Researcher: How does a small helical binder grip a surface where greasy side chains and small alanines lie among threonines and charged groups? That is the problem posed by this site on a ParB/RepB/Spo0J family partition protein from Klebsiella.

The target sequence is: MAKNSIDAYGASGKSNVLFFEPESLHLVTDTTHPLYDERVHLPLNEAVILNIMELGVLEPIIVWKDPETGKTCVVAGRQRVKNAMEANARRKRAGLEPWPVPGIAKRGSAIQMAKYMVSENEITQPDTPLGRAKKMVQQMEYGHDENDIALLFGCSVKTVQATVALLDATHAVQ

The starting 65-residue minibinder is: SAALERLRRMRRELRQIKRFFQSELEETKDPELREFFRELIAMSAELLREVNEAIRREEAEEAAQ

Predicted complex (target, then binder):
């Protein structure tokens, strides 16, 4: 009824927020999958677990239903999901209700989901300098142009070009 | 020779890349970007050493022929 009015004045925050049981979410560990990120293996964080036990997860994660497997994959927010699983296990032992995890479902290709993954990870857990350079090249191999990559990584297009050229030269010397 | 021309072109490009990152380092205040540029400068310098060695080997081989 009023949807057109909301869209006319609304902002990007109009995305439907869904609530997930953290155990129903798939954390990609297959190293060949576009959504694989080595940070899935980081240890749990006690301070984060305790915070989630008290307040729940406040910042929505990003999820995507993989059309090949039907699984709901975590695109962004892996650490929040991992720590929420432990927080909910502790809440259950204490006789408390578990917290659901808020999430925003995105549609698109696995490559588009890799874009969301890179943007979120750069904010919360910055890569090492070499890992950052390798992720730039990986995004280019997935079909992103240099302007998109420069925007995603917060640098100039010339920096992207020079980084790619340097990594290409490394391969050629070998 | 074609191999020597490729190596000299690569050396020229690596010098340009290194100079570019050095310039960016001088103008950038963000500590994470500065560390990124320092690492890329170091990589460029190491590659230049390797390319210079390869050029010397090719020059010696052509002189022996």
């Amino acid at each position: 009824m009023a949807k057109n009015s909301i869209d006319a004045y609304g902002a990007s925050g109009k995305s439907n927020v869904l609530f997930f049981e953290p155990e129903s979410l798939h954390l990609v560990t297959d190293t060949t999958h576009p959504l694989y990120d080595e940070r899935v293996h980081l240890p749990l964080n006690e301070a984060v677990i305790l915070n989630i036990m008290e307040l729940g997860v406040l910042e929505p994660i990003i999820v995507w239903k993989d059309p090949e497997t039907g699984k709901t994959c975590v695109v962004a927010g892996r650490q929040r999901v991992k720590n929420a699983m432990e927080a909910n296990a502790r809440r259950k032992r204490a006789g408390l209700e578990p917290w659901p995890v808020p999430g925003i479902a995105k549609r698109g290709s696995a490559i588009q989901m890799a874009k969301y993954m890179v943007s979120e990870n750069e904010i919360t857990q910055p890569d090492t300098p070499l890992g950052r350079a390798k992720k730039m090249v990986q995004q280019m191999e997935y079909g992103h142009d240099e302007n998109d990559i420069a925007l995603l990584f917060g640098c100039s297009v010339k920096t992207v070009q020079a980084t790619v050229a340097l990594l290409d030269a490394t391969h050629a010397v070998q | 020779s074609a191999a020597l021309e490729r190596l000299r072109r690569m050396r020229r490009e690596l010098r340009q890349i290194k100079r570019f990152f050095q310039s960016e380092l001088e103008e950038t205040k963000d500590p994470e970007l500065r560390e990124f540029f320092r690492e890329l400068i170091a990589m460029s310098a190491e590659l230049l050493r390797e390319v210079n060695e390869a050029i010397r080997r090719e020059e010696a081989e052509e002189a022996a022929q």

Modeller: The binder lays two helices across a mostly helical patch. The structures are computed, and every gain or loss in binding is a prediction rather than a measurement. Residues we mention with numbers above 100 are the target's, and the rest are the binder's. Each mutant is built on and compared with the incumbent, the best design so far.

Researcher: What does L14R do in the first helix?

Modeller: It ranks worse, so the starting design stays. L14 rests against A169, whereas the arginine mutant has no reliable predicted placement. An alanine offers nothing to compensate a charge, which may be the trouble.

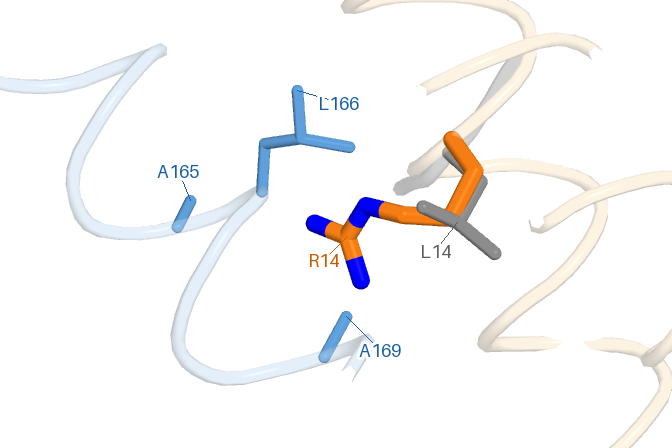
L14R near target A165, L166 and A169, with the old side chain gray, the new one orange and target residues blue. The close-ups each come from a single predicted structure, whose polar contacts are dashed; some don't hold up in repeat predictions, and the text doesn't count them.

Researcher: And D30S/L33W?

Modeller: That outperforms the start by a wide margin in silico and becomes the incumbent. Loop residue 30 makes no lasting contact either way. L33, in the second helix, only grazes G154, but tryptophan lies against R132, M136 and C155. E32 also gains contact with R132 and L40 with T163, while F36 gives up M136. The broad ring plausibly covers surface that leucine cannot reach, though the serine may contribute too.

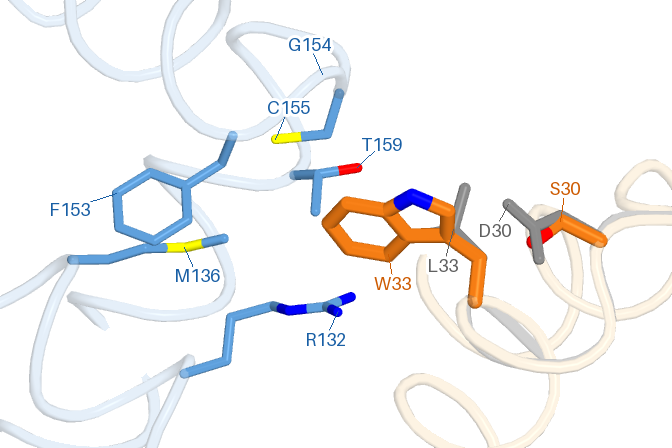
D30S/L33W, with target R132, M136, G154 and C155.

Researcher: How about E24Q/E50K, one swap in each helix?

Modeller: The ranking is essentially unchanged, and neither swap is kept. Residue 24 skims T159 as glutamate or glutamine, and lysine loses the faint contact E50 has with V173. These peripheral charges seem to matter little, unless their effects cancel.

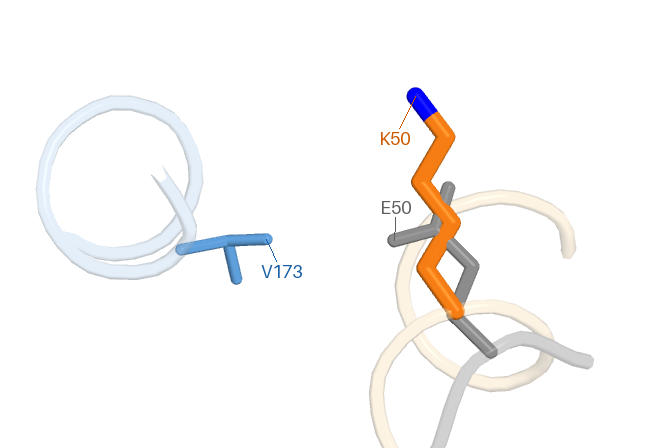
E50K beside target V173.

Researcher: What happens with E24H/F37L?

Modeller: It ranks far worse and is dropped. In the incumbent, F37 sits against T159 and E24 brushes it. The mutant cannot be placed with confidence, so there are no new contacts to interpret. Losing the phenyl ring could be costly, but the histidine could also be responsible.

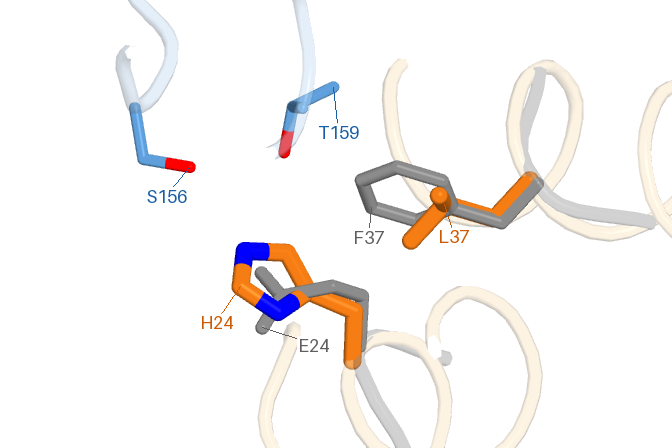
E24H/F37L near target S156 and T159.

Researcher: What about F36Y/L40A, in the middle of the second helix?

Modeller: This one underperforms badly in silico. Tyrosine keeps F36's contacts with P129 and R132 and hydrogen-bonds to T163, but leaves A133. Alanine meets P129 instead of leucine's partners, T163 and L166. The E32–R132 salt bridge and I17's contact with L166 also disappear. The new hydrogen bond apparently cannot offset the disturbed packing, though the blame cannot be divided between the swaps.

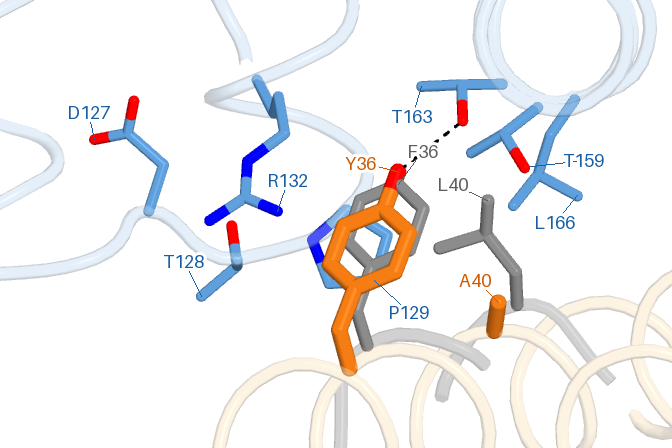
F36Y/L40A among target P129, R132, T163 and L166.

Researcher: Further along that helix, what does L47T do?

Modeller: It ranks better and is carried forward. Leucine touches A169, T170 and V173, while the smaller threonine forms a hydrogen bond with T170. Matching the target's hydroxyl with another hydroxyl seems worth more here than wider greasy coverage.

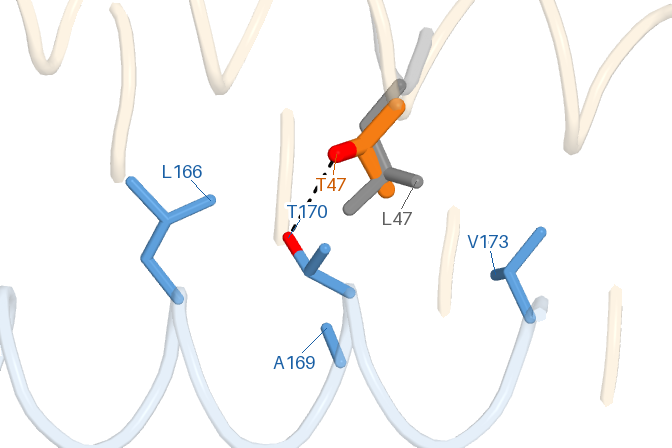
L47T with target A169, T170 and V173.

Researcher: And E50T/A54L?

Modeller: The pair outperforms the incumbent in silico and replaces it. Threonine maintains residue 50's contact with V173, and leucine reaches that valine where A54 has no consistent partner. T47 also nestles against T170. Enclosing the valine with uncharged side chains is a likely benefit, but neither swap can take the credit alone.

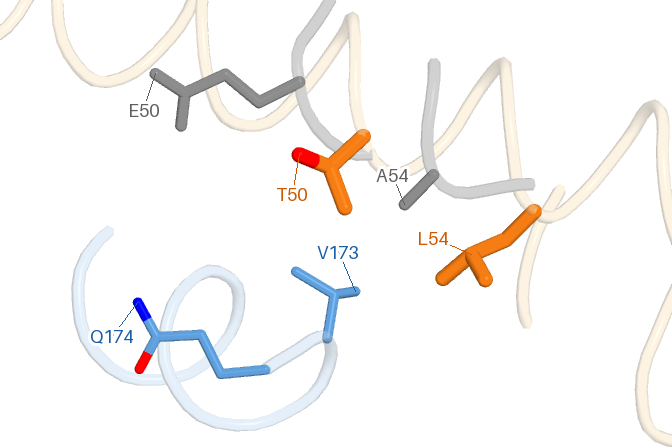
E50T/A54L beside target V173 and Q174.

Researcher: How does W33Y compare?

Modeller: It ranks worse, so tryptophan stays. Tyrosine retains R132 and C155 and hydrogen-bonds to the backbone of F153, but it loses M136. I infer that the larger ring's reach to the methionine is more valuable than that polar bond.

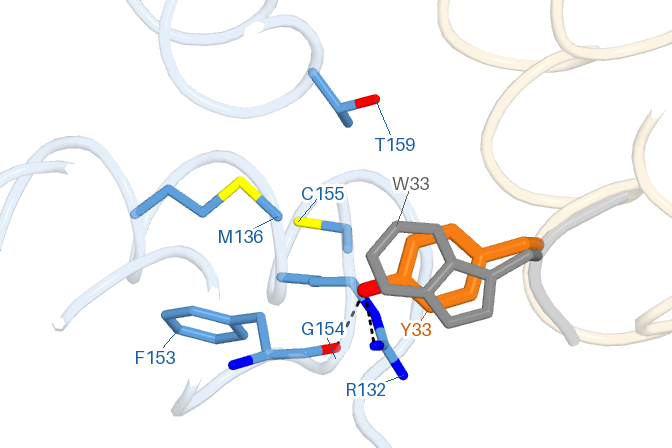
W33Y with target R132, M136, F153 and C155.

Researcher: What comes of M10R/F37Y?

Modeller: The mutant underperforms in silico and is set aside. M10, in the first helix, lies against A169 and V173, whereas arginine only skims those residues and A172. Y37 keeps the contact with T159 and adds a hydrogen bond to it. F36 gains T163, and T47 fits less closely against T170. A charge beside nonpolar residues is a reasonable suspect, although the tyrosine may share the cost.

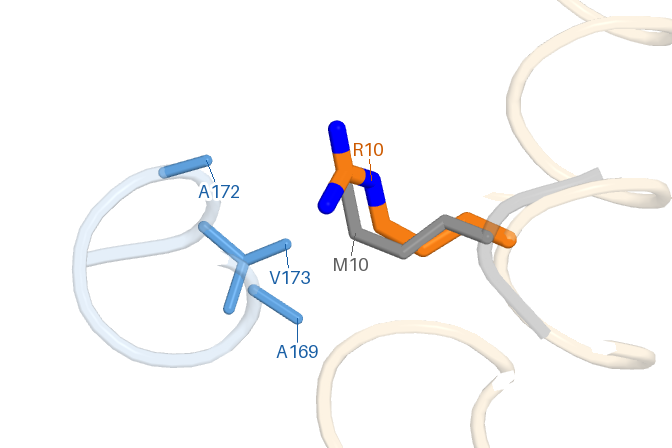
M10R near target A169, A172 and V173.

Researcher: And L40G?

Modeller: It ranks far worse. Leucine's contacts with T163 and L166 give way to glancing ones with P129 and L166. E32 loses its salt bridge to R132, and W33 loses M136, despite some new contacts elsewhere. Removing the side chain probably leaves a hollow that shifts the interface, and glycine also tends to destabilize helices.

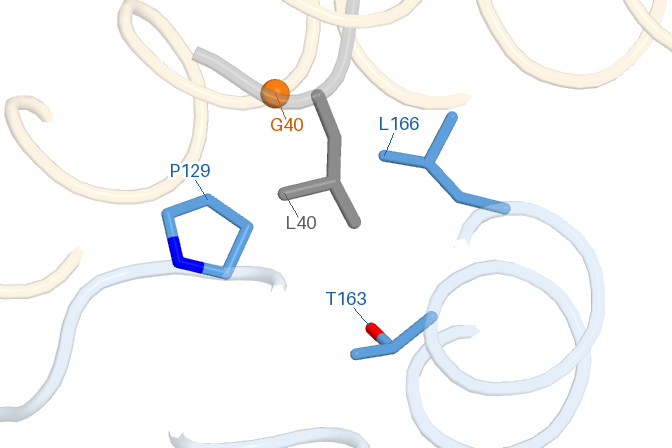
L40G with target P129, T163 and L166.

Researcher: What is the result for F20Y/F36M?

Modeller: The incumbent holds, as this mutant ranks worse. In the first helix, Y20 keeps phenylalanine's contacts with K158, T159 and A162 and adds hydrogen bonds to S156 and T159. M36 meets P129, R132 and A133, just as F36 does. However, W33 trades R132 for G154 and T159, I17 leaves L166, and L40 leaves T163. The swapped residues' own contacts don't explain the decline, though those surrounding shifts might.

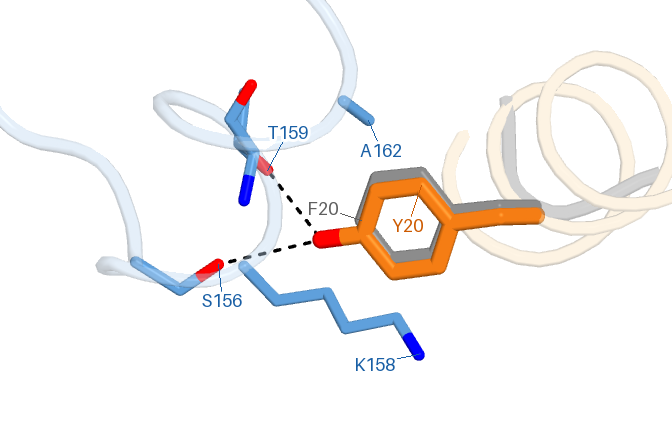
F20Y with target S156, K158, T159 and A162.

Researcher: How does E39A/L40H fare?

Modeller: It underperforms in silico and is not kept. Residue 39 touches P129 either way. Histidine keeps L166 but exchanges T163 for P129, while F36 picks up T163. A flat, polar ring may fill this space less well than leucine, which fits the alanine and glycine mutants, but E39A could also contribute.

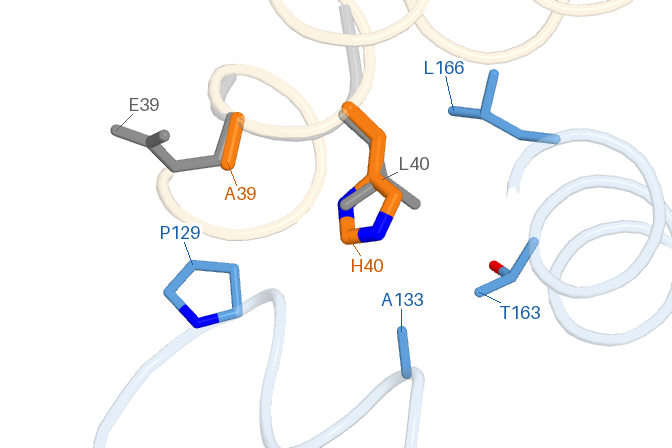
E39A/L40H among target P129, A133, T163 and L166.

Researcher: What about F20W/S44L?

Modeller: That pair ranks far worse. Tryptophan contacts the same K158, T159 and A162 as phenylalanine, and L44 presses on L166, which serine only brushes. Meanwhile I17 moves from L166 to A162, and T47 loosens against T170. The added bulk at either position may crowd out existing contacts.

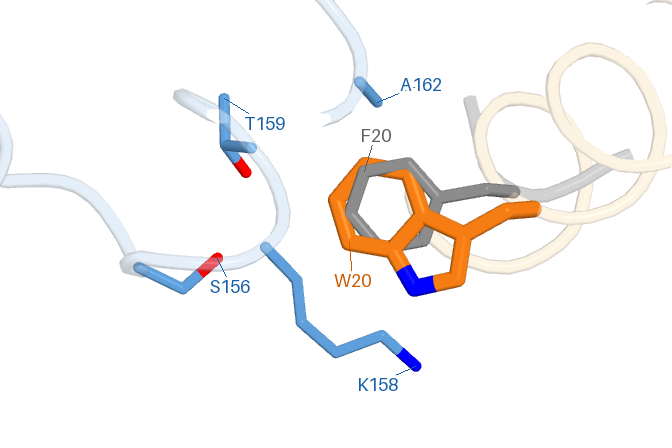
F20W with target K158, T159 and A162.

Researcher: And F20N?

Modeller: Asparagine ranks worse. It has no stable contact with the target, so the ring's hold on K158, T159 and A162 is gone. E24 now hydrogen-bonds to S156 and T159, but that seems insufficient to replace the buried nonpolar surface.

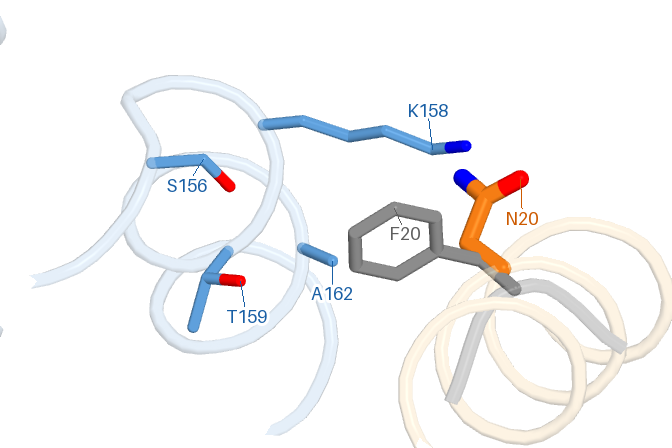
F20N near target S156, K158, T159 and A162.

Researcher: What does W33D do?

Modeller: It underperforms the incumbent in silico. Aspartate forms a salt bridge with R132 but abandons M136 and C155. E32 loses its own bridge to that arginine, and F37 loses T159. The mutant appears merely to relocate a charge pair while sacrificing the ring's coverage.

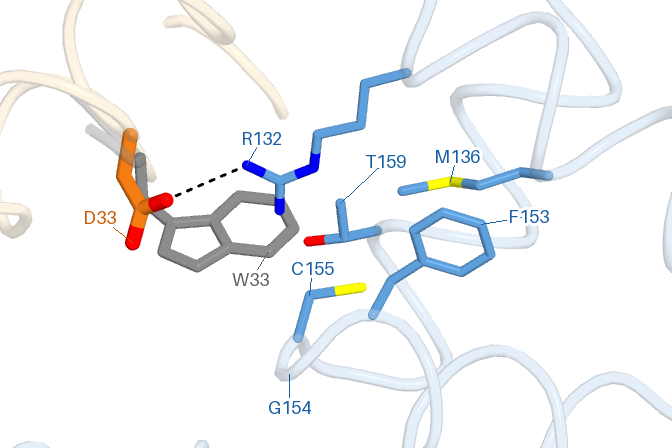
W33D with target R132, M136 and C155.

Researcher: And F20K?

Modeller: Lysine ranks far worse, leaving the incumbent in place. Of phenylalanine's partners, it only grazes A162. E24 again bonds to S156 and T159. Beyond the lost packing, a positive charge near K158 may explain why the drop is larger than with asparagine.

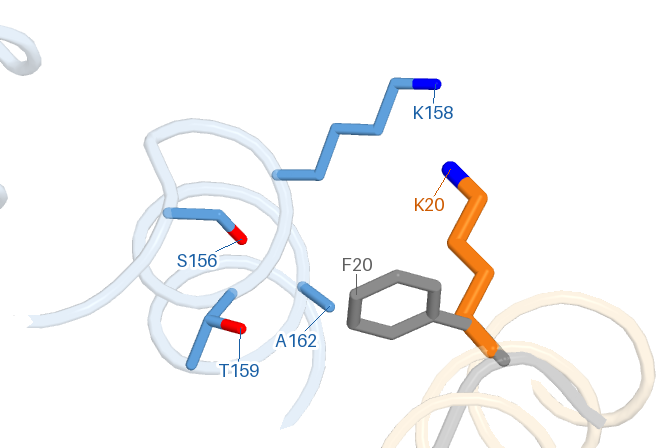
F20K near target K158, T159 and A162.

Researcher: Which design comes out best overall?

Modeller: The one carrying D30S/L33W/L47T/E50T/A54L. It ranks far better than the start in silico, and its interface is confidently predicted.

Its sequence is: SAALERLRRMRRELRQIKRFFQSELEETKSPEWREFFRELIAMSAETLRTVNELIRREEAEEAAQ

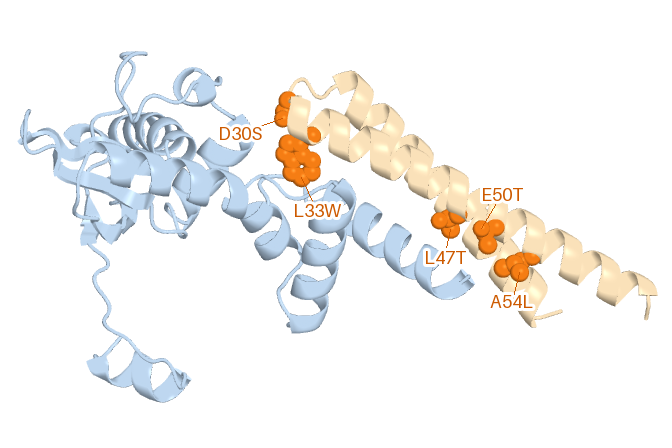
The whole final complex, with the target pale blue, the binder pale orange and side chains that differ from the start as orange spheres.

Researcher: So what does this target want from a binder?

Modeller: The predictions favor a largely nonpolar interface with a few well-placed polar partners. In the first helix, that means phenylalanine at 20 against K158, T159 and A162, with M10, L14, I17 and F21 covering the stretch from A162 to V173. In the second, they favor tryptophan at 33 spanning R132, M136 and C155, and leucine at 40 against T163 and L166. F36 and F37 flank these, although neither is tested alone. E32 pairs with R132, threonine at 47 supplies a hydrogen bond to T170, and T50 and L54 together cover V173.

The predictions argue against positive charge at 14 or 20, and perhaps at 10. They also disfavor shrinking residue 33 or 40, and adding bulk at 20 and 44 together. A new hydrogen bond or salt bridge is no guarantee of better predicted binding, especially when the contacts around it come loose.